Interviewer: The target is protein S100 from Theria: METPLEKALTTMVTTFHKYSAREGSKLTLSRKELKELIKKELCLGEMKESSIDDLMKSLDKNSDQEIDFKEYSVFLSTLCMAYNDFFLEDSQ

The starting antibody Fv, numbered sequentially along each chain, is: VH: QVQLVQSGAEVKKPGASVKVSCKAFGYSFLLYEIHWVRQAPGQGLEWVGWIFPLLGLTRYAQKFQGRVTMTRDTSISTAYMELSRLRSDDTAVYYCARRSEENGLAAESWGQGTMVTVSS VL: DIQMTQSPSSVSASVGDRVTIACQASQYISNELNWYQQRPGKAPQLLIYAASNLHSGVPSRFSGSGSGTDFTLTINSLQPEDFATYYCQQTRYADLTFGGGTKLEIK

Backbone model:
């Protein structure tokens, strides 16, 4: 039986492949695939082209214009860290 | 390299609203939280809230809850703070600042500030 | 709400002096405290994060110490450019509260 944390990890992996398999290399996300992943899976709505370009530059460490699974994983970790920053207790 | 450029001074009457902008340069705007901090004339710093641009996550200081809204336009790397139902004690310089890359939730790389004057 | 109390509210000192500024939290905040410098007419600048860590580019004459509720900013060998107001800020609890400030005047 898969634990909730294991299911979360599986979901992250299957989500990558759901979008990376659409065009080009199935080992990477194109700019278009990344845009669709963010729009549909993170409920962020429409993003302007310049915002996607900025995000691509931030994530694409090896400058190949594609996002591999390692870079995707770092992106998700960054999101987790942002949620953690907002997980503050109120003072009493 | 990191630069935050804010909109110009505003003069408002009590009861009005003001929207201050903060345009980011030289870093990945989407990936760092933006603090909003204000300073009344001759007074100390007061934290207003912050926003994470990619997700639009916000948290507001309790004092401003219900009167402040923080948004962003990701296409132009710009964060906004809107304060409504202005009163004279909202007169202050309003700063934006980017969250530090370090732990500790510090604010670094501050904008130049926007003076908002509320007077009848 | 957490109150952050700074003392003194102002201090005068000479170039070369050692200055100590205190900040006290009304509740335990571990090491989750930042220090900022604000020169007259300028935006604040980060000096120290997490109580004792010097921000990049900050001169080594600045140091921070403390944990729990009592924190100290120390400036060794005061320089003319250190004329400013200094603020602490706690980051353990919402809201991210600042202290009232300490104005440092150079004689």
């Amino acid at each position: 039986m898969e634990t909730p944390l294991e299911k979360a990890l599986t979901t992250m992996v299957t989500t990558f492949h759901k979008y990376s398999a659409r065009e080009g290399s199935k080992l990477t996300l194109s700019r278009k695939e990344l845009k669709e992943l963010i729009k549909k899976e993170l409920c962020l709505g429409e993003m302007k082209e310049s915002s996607i370009d900025d995000l691509m530059k931030s994530l694409d460490k090896n400058s190949d214009q594609e996002i591999d699974f390692k870079e995707y994983s770092v992106f998700l970790s960054t999101l987790c860290m942002a949620y953690n920053d907002f997980f503050l207790e109120d003072s009493q | 390299q990191v630069q935050l450029v804010q909109s110009g001074a505003e003069v408002k009457k009590p009861g009005a609203s003001v929207k201050v902008s903060c345009k980011a340069f030289g870093y990945s705007f989407l990936l760092y939280e933006i603090h909003w901090v204000r300073q009344a004339p001759g007074q100390g710093l007061e934290w207003v809230g912050w926003i994470f641009p990619l997700l639009g996550l916000t948290r507001y200081a309790q004092k401003f809850q219900g009167r402040v809204t923080m948004t962003r336009d990701t296409s132009i790397s710009t964060a906004y703070m809107e304060l409504s139902r202005l009163r004279s004690d909202d007169t202050a310089v309003y700063y934006c600042a980017r969250r530090s890359e370090e732990n500790g939730l510090a604010a670094e790389s501050w904008g130049q500030g926007t003076m908002v004057t509320v007077s009848s | 709400d957490i109150q952050m109390t700074q003392s003194p509210s102002s201090v005068s000192a000479s170039v070369g002096d050692r200055v100590t500024i205190a900040c006290q939290a009304s509740q335990y905040i571990s090491n989750e405290l930042n220090w900022y410098q604000q020169r007259p007419g300028k935006a604040p600048q980060l000096l120290i994060y997490a109580a004792s860590n010097l921000h990049s580019g900050v001169p080594s004459r600045f140091s921070g110490s403390g944990s729990g509720t009592d924190f100290t900013l120390t400036i060794n060998s005061l320089q003319p450019e250190d004329f400013a107001t200094y603020y602490c800020q706690q980051t353990r609890y919402a809201d991210l509260t600042f202290g009232g400030g300490t104005k440092l005047e150079i004689k």

Designer: Every structure and binding change here is computed by a model, not measured.

Interviewer: Would it bind better or worse with glutamate in place of heavy Leu54 and isoleucine in place of light Arg92?

Designer: Far worse, the prediction says. Heavy Leu54, in CDR-H2, nestles against target Leu44, Phe75 and Leu79, while light Arg92 only grazes target Leu88. The variant cannot be placed reliably, but burying a charge among those hydrophobic residues is plausibly costly.

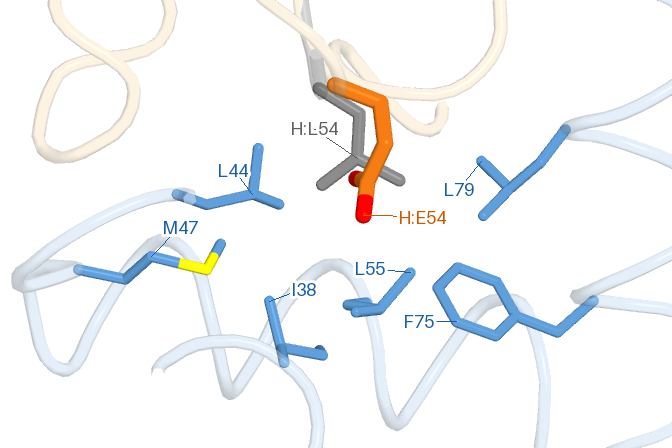
Glutamate in place of heavy Leu54, overlaid on the baseline pose near target Leu44, Phe75 and Leu79, with the old side chain gray, the new orange and the target blue. Each close-up shows one of several predicted models, with close polar atoms joined by dashes; a bond that most other predictions lack is treated as absent in the text.

Interviewer: Would valine in place of heavy Leu31 and isoleucine in place of heavy Arg99 hurt the binder's grip?

Designer: Yes, predicted binding weakens sharply. Heavy Leu31 meets target Leu55, and heavy Arg99, in CDR-H3, forms a salt bridge with target Asp85. The new geometry is uncertain, but valine has less reach and isoleucine cannot pair charges.

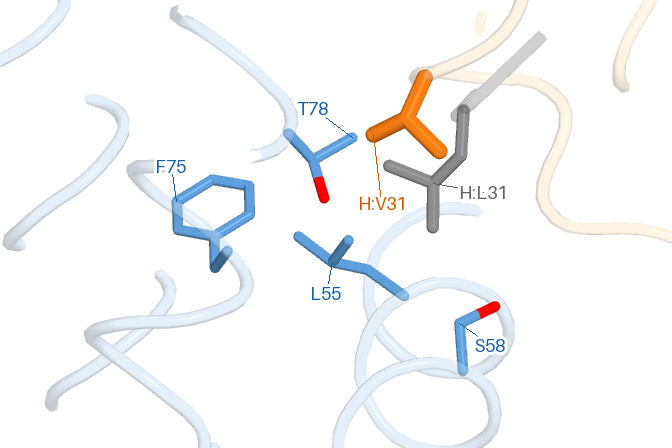
Valine in place of heavy Leu31, overlaid on the baseline pose near target Leu55 and Phe75.

Interviewer: Does binding get worse or better with tryptophan in place of light Thr91 and serine in place of light Tyr93?

Designer: Worse, according to the model. In CDR-L3, Thr91 skims target Leu88 and Tyr93 lies against target Glu89 and Ser91. Tryptophan might crowd its site, though no dependable structure confirms that.

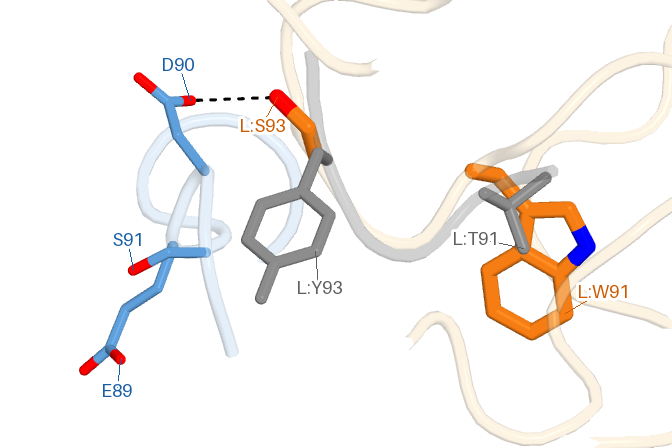
Tryptophan and serine in place of light Thr91 and Tyr93, with target Glu89, Asp90 and Ser91.

Interviewer: With arginine in place of heavy Glu33 and phenylalanine in place of heavy Leu55, would you call the binder stronger or weaker?

Designer: Much weaker, as modelled. Heavy Glu33 touches target Phe86 and sits near the like-charged Asp85; heavy Leu55 fits against target Leu44, Leu79 and Tyr83. Arginine looks attractive on charge alone, but either larger side chain might fit poorly. Their contacts remain unresolved.

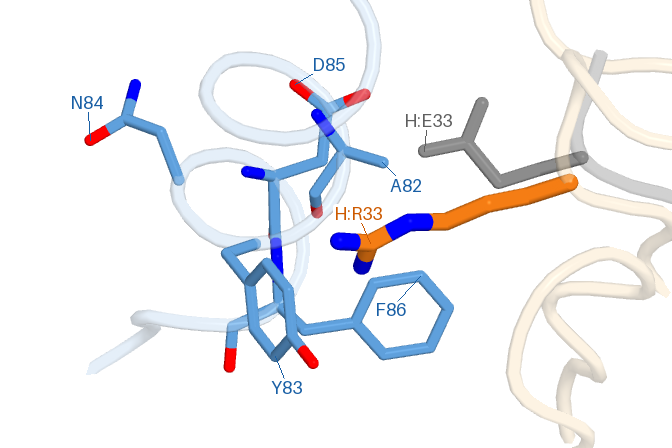
Arginine in place of heavy Glu33, overlaid on the baseline pose near target Asp85 and Phe86.

Interviewer: Is binding gained or reduced with valine in place of light Tyr93 and isoleucine in place of light Leu96?

Designer: Reduced, in the prediction. Light Tyr93 rests on the target's tail, where light Leu96 brushes target Leu88. With no trustworthy arrangement for the variant, the contacts leave the loss unexplained.

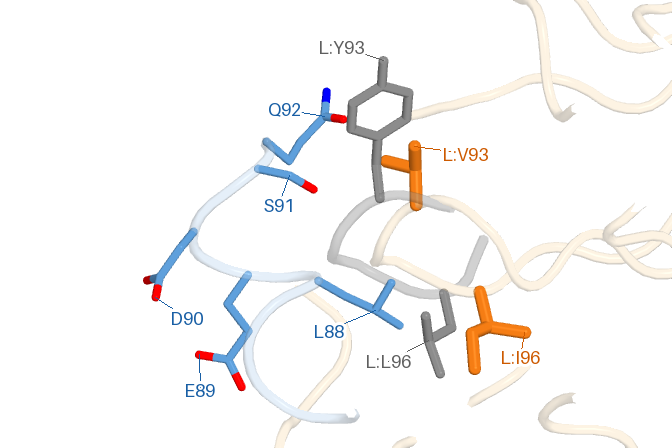
Valine and isoleucine in place of light Tyr93 and Leu96, with target Leu88 through Gln92.

Interviewer: True or false: tyrosine in place of heavy Leu55 and valine in place of heavy Leu57 would boost affinity.

Designer: False; predicted affinity falls steeply. Together these leucines cover target Leu44, Leu79, Tyr83 and Phe86. The new fit is unclear, but enlarging one and shortening the other may spoil the match to that hydrophobic surface.

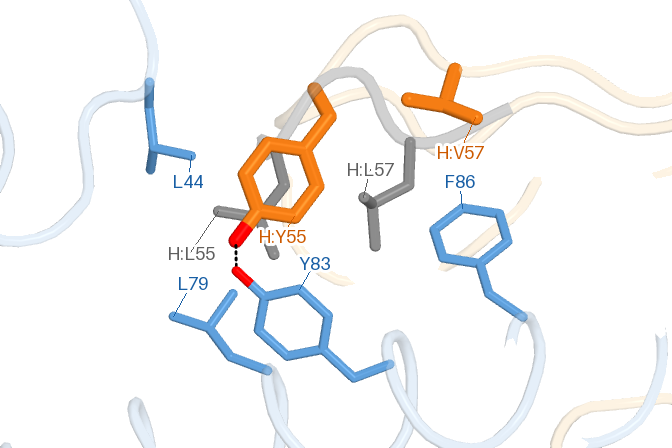
Tyrosine and valine in place of heavy Leu55 and Leu57, with target Leu44, Leu79, Tyr83 and Phe86.

Interviewer: Would it bind better or worse with histidine in place of both heavy Ser28 and light Tyr93?

Designer: Worse, the model suggests. Heavy Ser28, in CDR-H1, hydrogen-bonds to target Ser58, and light Tyr93 contacts the tail. Neither histidine can be positioned with confidence, so the cause stays open.

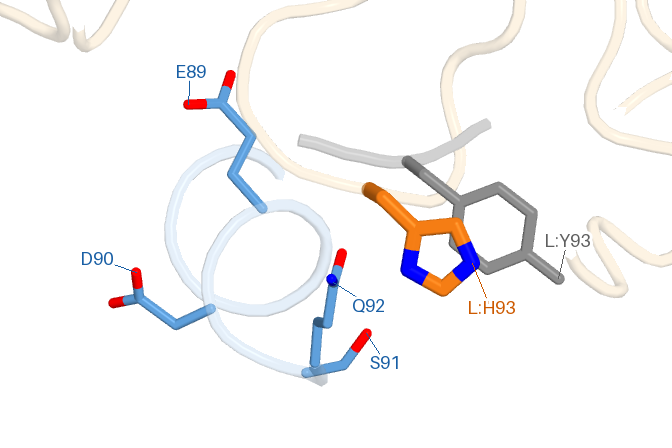
Histidine in place of light Tyr93, with target Glu89 through Gln92.

Interviewer: Would aspartate in place of heavy Ser28 and isoleucine in place of heavy Leu105 hurt the grip?

Designer: No, binding is expected to hold steady. Aspartate preserves the hydrogen bond to target Ser58, and isoleucine, like leucine, leans on target Asp85. Contacts with target Leu55 and Ser50 slip elsewhere. The starting design remains the baseline.

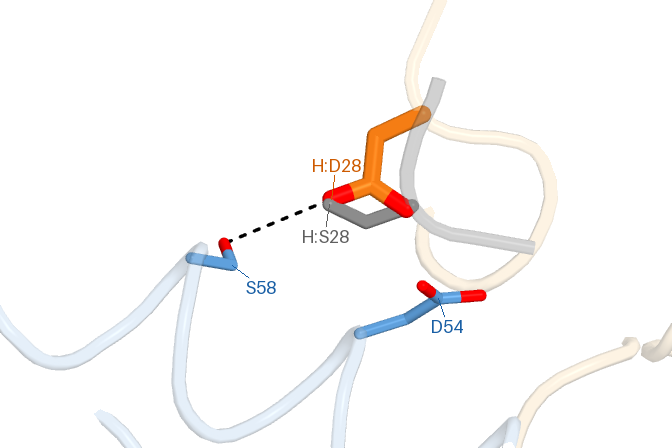
Aspartate in place of heavy Ser28, with target Asp54 and Ser58.

Interviewer: Does binding get worse or better with tyrosine in place of heavy Arg99 and glutamate in place of light Tyr93?

Designer: Far worse, by prediction. No reliable structure emerges, but tyrosine cannot reproduce the salt bridge to target Asp85, and glutamate puts negative charge at a position touching target Glu89. Either could hurt.

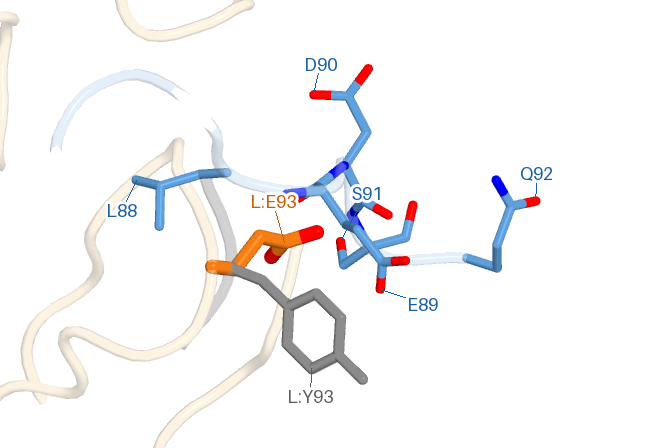
Glutamate in place of light Tyr93, overlaid on the baseline pose near target Glu89 and Asp90.

Interviewer: Would aspartate in place of heavy Leu57 and isoleucine in place of heavy Leu105 make a stronger or weaker binder?

Designer: Weaker, as computed, with the new contacts uncertain. The isoleucine is tolerated beside target Asp85 in an earlier pairing, so suspicion falls on aspartate, a poor substitute for leucine against the rings of target Tyr83 and Phe86.

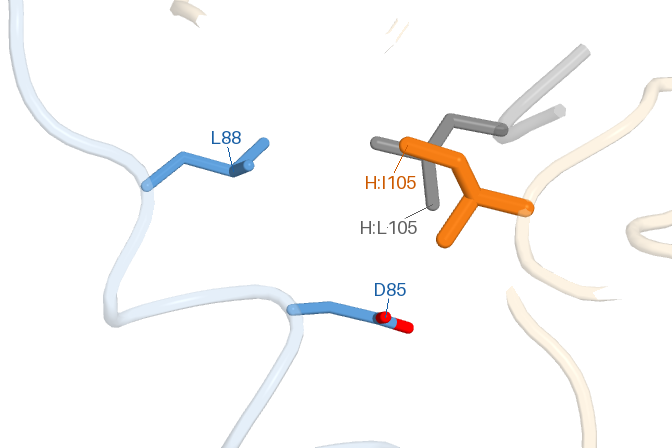
Isoleucine in place of heavy Leu105, with target Asp85 and Leu88.

Interviewer: Is binding gained or reduced with phenylalanine in place of heavy Leu54 and asparagine in place of light Asp95?

Designer: Gained, in the model, and both replacements enter the baseline. Phenylalanine retains leucine's contacts with target Leu44, Phe75 and Leu79 and also reaches Ile38, Leu42, Met47 and Leu55, apparently filling a hydrophobic pocket more completely. Light position 95 has no stable contact before or after, though shedding negative charge may suit the acidic tail. Elsewhere, heavy Asp73 gains a salt bridge to target Lys48.

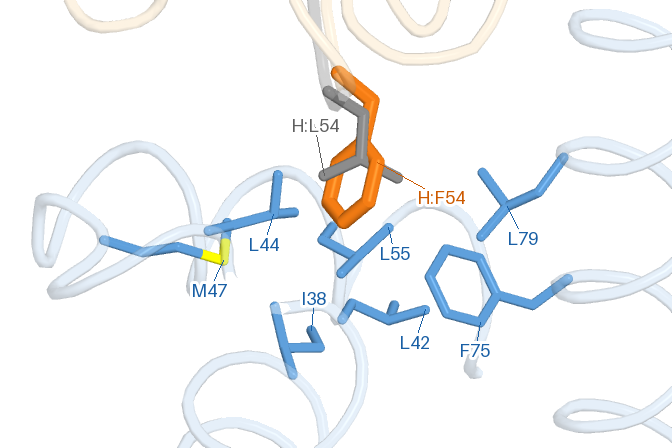
Phenylalanine in place of heavy Leu54, with target Ile38, Leu42, Met47 and Phe75.

Interviewer: True or false: leucine in place of heavy Phe54 and glycine in place of light Ala94 would boost affinity.

Designer: False; computed affinity drops far below the new baseline. Leucine reaches only target Leu44 and Phe75 in the pocket. Glycine loses alanine's contact with target Leu88 and its backbone hydrogen bond to Glu89. Both losses may matter.

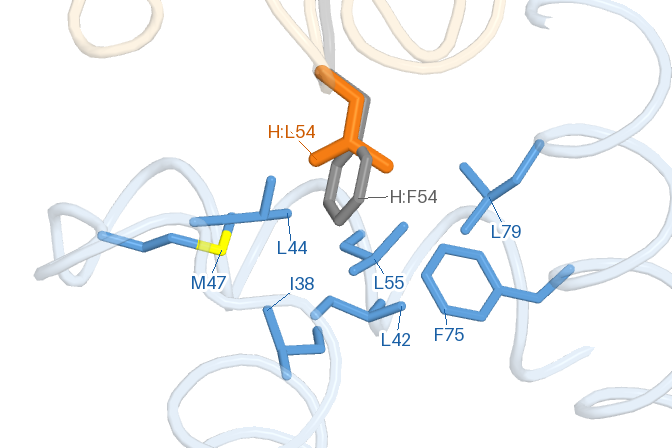
Leucine in place of heavy Phe54, with target Leu44, Phe75 and Leu79.

Interviewer: Would it bind better or worse with glutamine in place of heavy Glu33 and aspartate in place of light Asn95?

Designer: Much worse, the prediction says. Glutamine trades an awkward charge pairing with target Asp85 for a hydrogen bond, which looks helpful. However, the restored aspartate sits near target Asp90, and the bridge to target Lys48 disappears. Repulsion may contribute, but neither replacement is isolated.

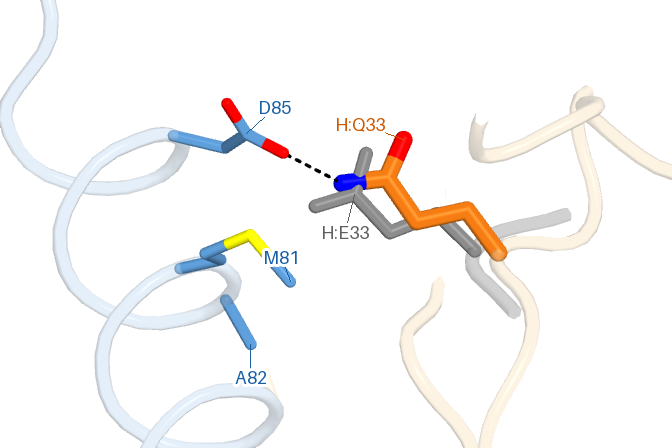
Glutamine in place of heavy Glu33, with target Met81, Ala82 and Asp85.

Interviewer: Would isoleucine in place of heavy Thr58 and arginine in place of heavy Leu105 hurt the grip?

Designer: No, predicted binding improves, and both join the baseline. Arginine keeps leucine's contacts with target Asp85 and Leu88 while adding a salt bridge to Asp85. Isoleucine, like threonine, merely brushes target Phe86, so the charge pairing is the likelier explanation, though unproven.

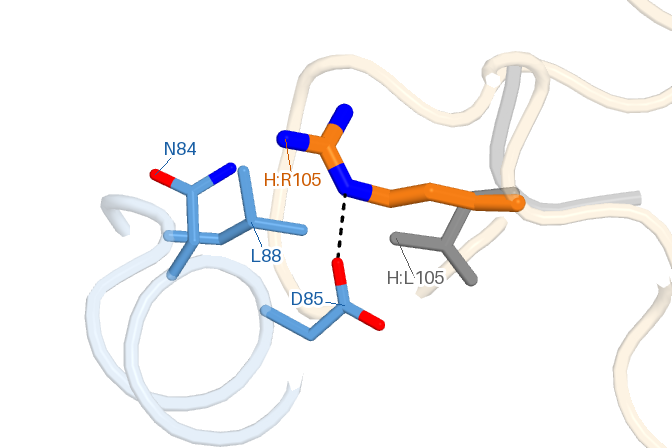
Arginine in place of heavy Leu105, with target Asn84, Asp85 and Leu88.

Interviewer: Does binding get worse or better with isoleucine in place of heavy Ser28 and leucine in place of light Arg92?

Designer: Neither, by prediction, so the baseline stands. Isoleucine settles against target Asp54 and Ser58, which serine now only grazes, while leucine loses arginine's faint touch on target Leu88. Gains and losses may cancel.

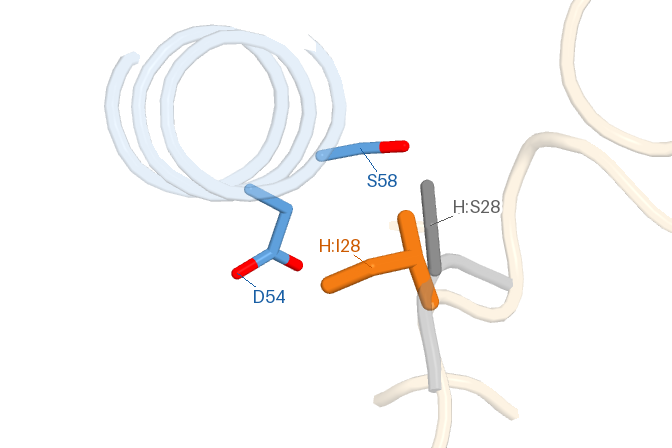
Isoleucine in place of heavy Ser28, with target Asp54 and Ser58.

Interviewer: With leucine in place of heavy Phe29 and glutamine in place of heavy Leu30, is the binder stronger or weaker?

Designer: Stronger, as modelled, and both carry forward. Where heavy Leu30 simply rests against target Ser51, glutamine hydrogen-bonds to that residue's backbone and to target Asp54, which plausibly suits this polar patch. Heavy position 29 goes from no lasting contact to skimming target Asp54, and may also contribute.

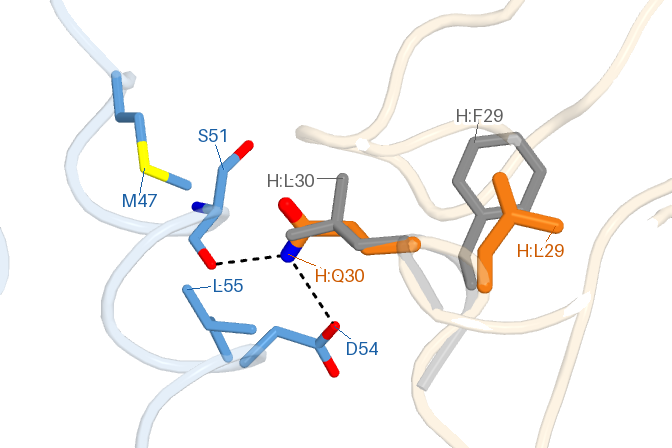
Leucine and glutamine in place of heavy Phe29 and Leu30, with target Ser51 and Asp54.

Interviewer: Is binding gained or reduced with glycine in place of both light Tyr93 and light Ala94?

Designer: Neither; predicted binding is about level, and the baseline stays. Here tyrosine contacts target Asp90 and alanine target Asp85, whereas the glycines hardly reach the target. Those side chains appear dispensable in this baseline.

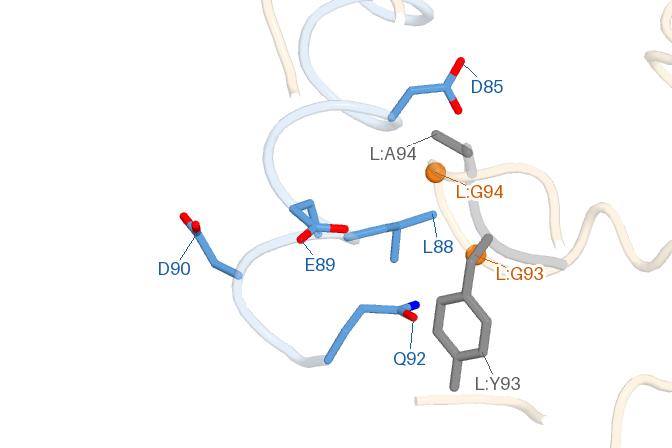
Glycines in place of light Tyr93 and Ala94, with target Asp85, Leu88 and Asp90.

Interviewer: Which design is best overall?

Designer: The one with heavy Leu29, Gln30, Phe54, Ile58 and Arg105 plus light Asn95. Its interface is confidently modelled, and it is predicted to bind far better than the start: VH: QVQLVQSGAEVKKPGASVKVSCKAFGYSLQLYEIHWVRQAPGQGLEWVGWIFPFLGLIRYAQKFQGRVTMTRDTSISTAYMELSRLRSDDTAVYYCARRSEENGRAAESWGQGTMVTVSS VL: DIQMTQSPSSVSASVGDRVTIACQASQYISNELNWYQQRPGKAPQLLIYAASNLHSGVPSRFSGSGSGTDFTLTINSLQPEDFATYYCQQTRYANLTFGGGTKLEIK

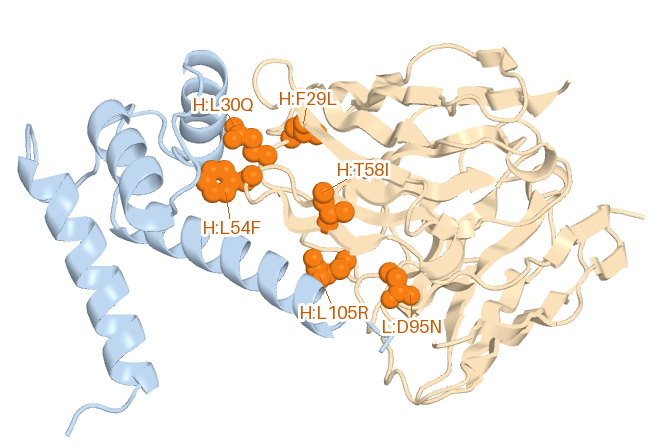
The final complex, with the target pale blue, the binder pale orange and side chains differing from the start as orange spheres.

Interviewer: What does this target want from a binder?

Designer: The predictions favor a hydrophobic CDR-H2: heavy Phe54 in the pocket lined by target Ile38, Leu42, Leu44, Met47, Phe75 and Leu79, with heavy Trp50, Phe52, Leu55 and Leu57 along the target helix from Thr78 to Phe86. Around that core, they favor positive charge facing target Asp85, as from heavy Arg105, and hydrogen bonding to target Ser51 and Asp54, as from heavy Gln30. Heavy position 28 tolerates some variety, as do light 93 and 94 in the final design.

Because replacements come in pairs, individual lessons are inferences. Still, the predictions favor keeping heavy Glu33 and Arg99, and avoiding acids at heavy 54 and 57, aromatic rings at heavy 55, and negative charge in CDR-L3 near the target's acidic tail.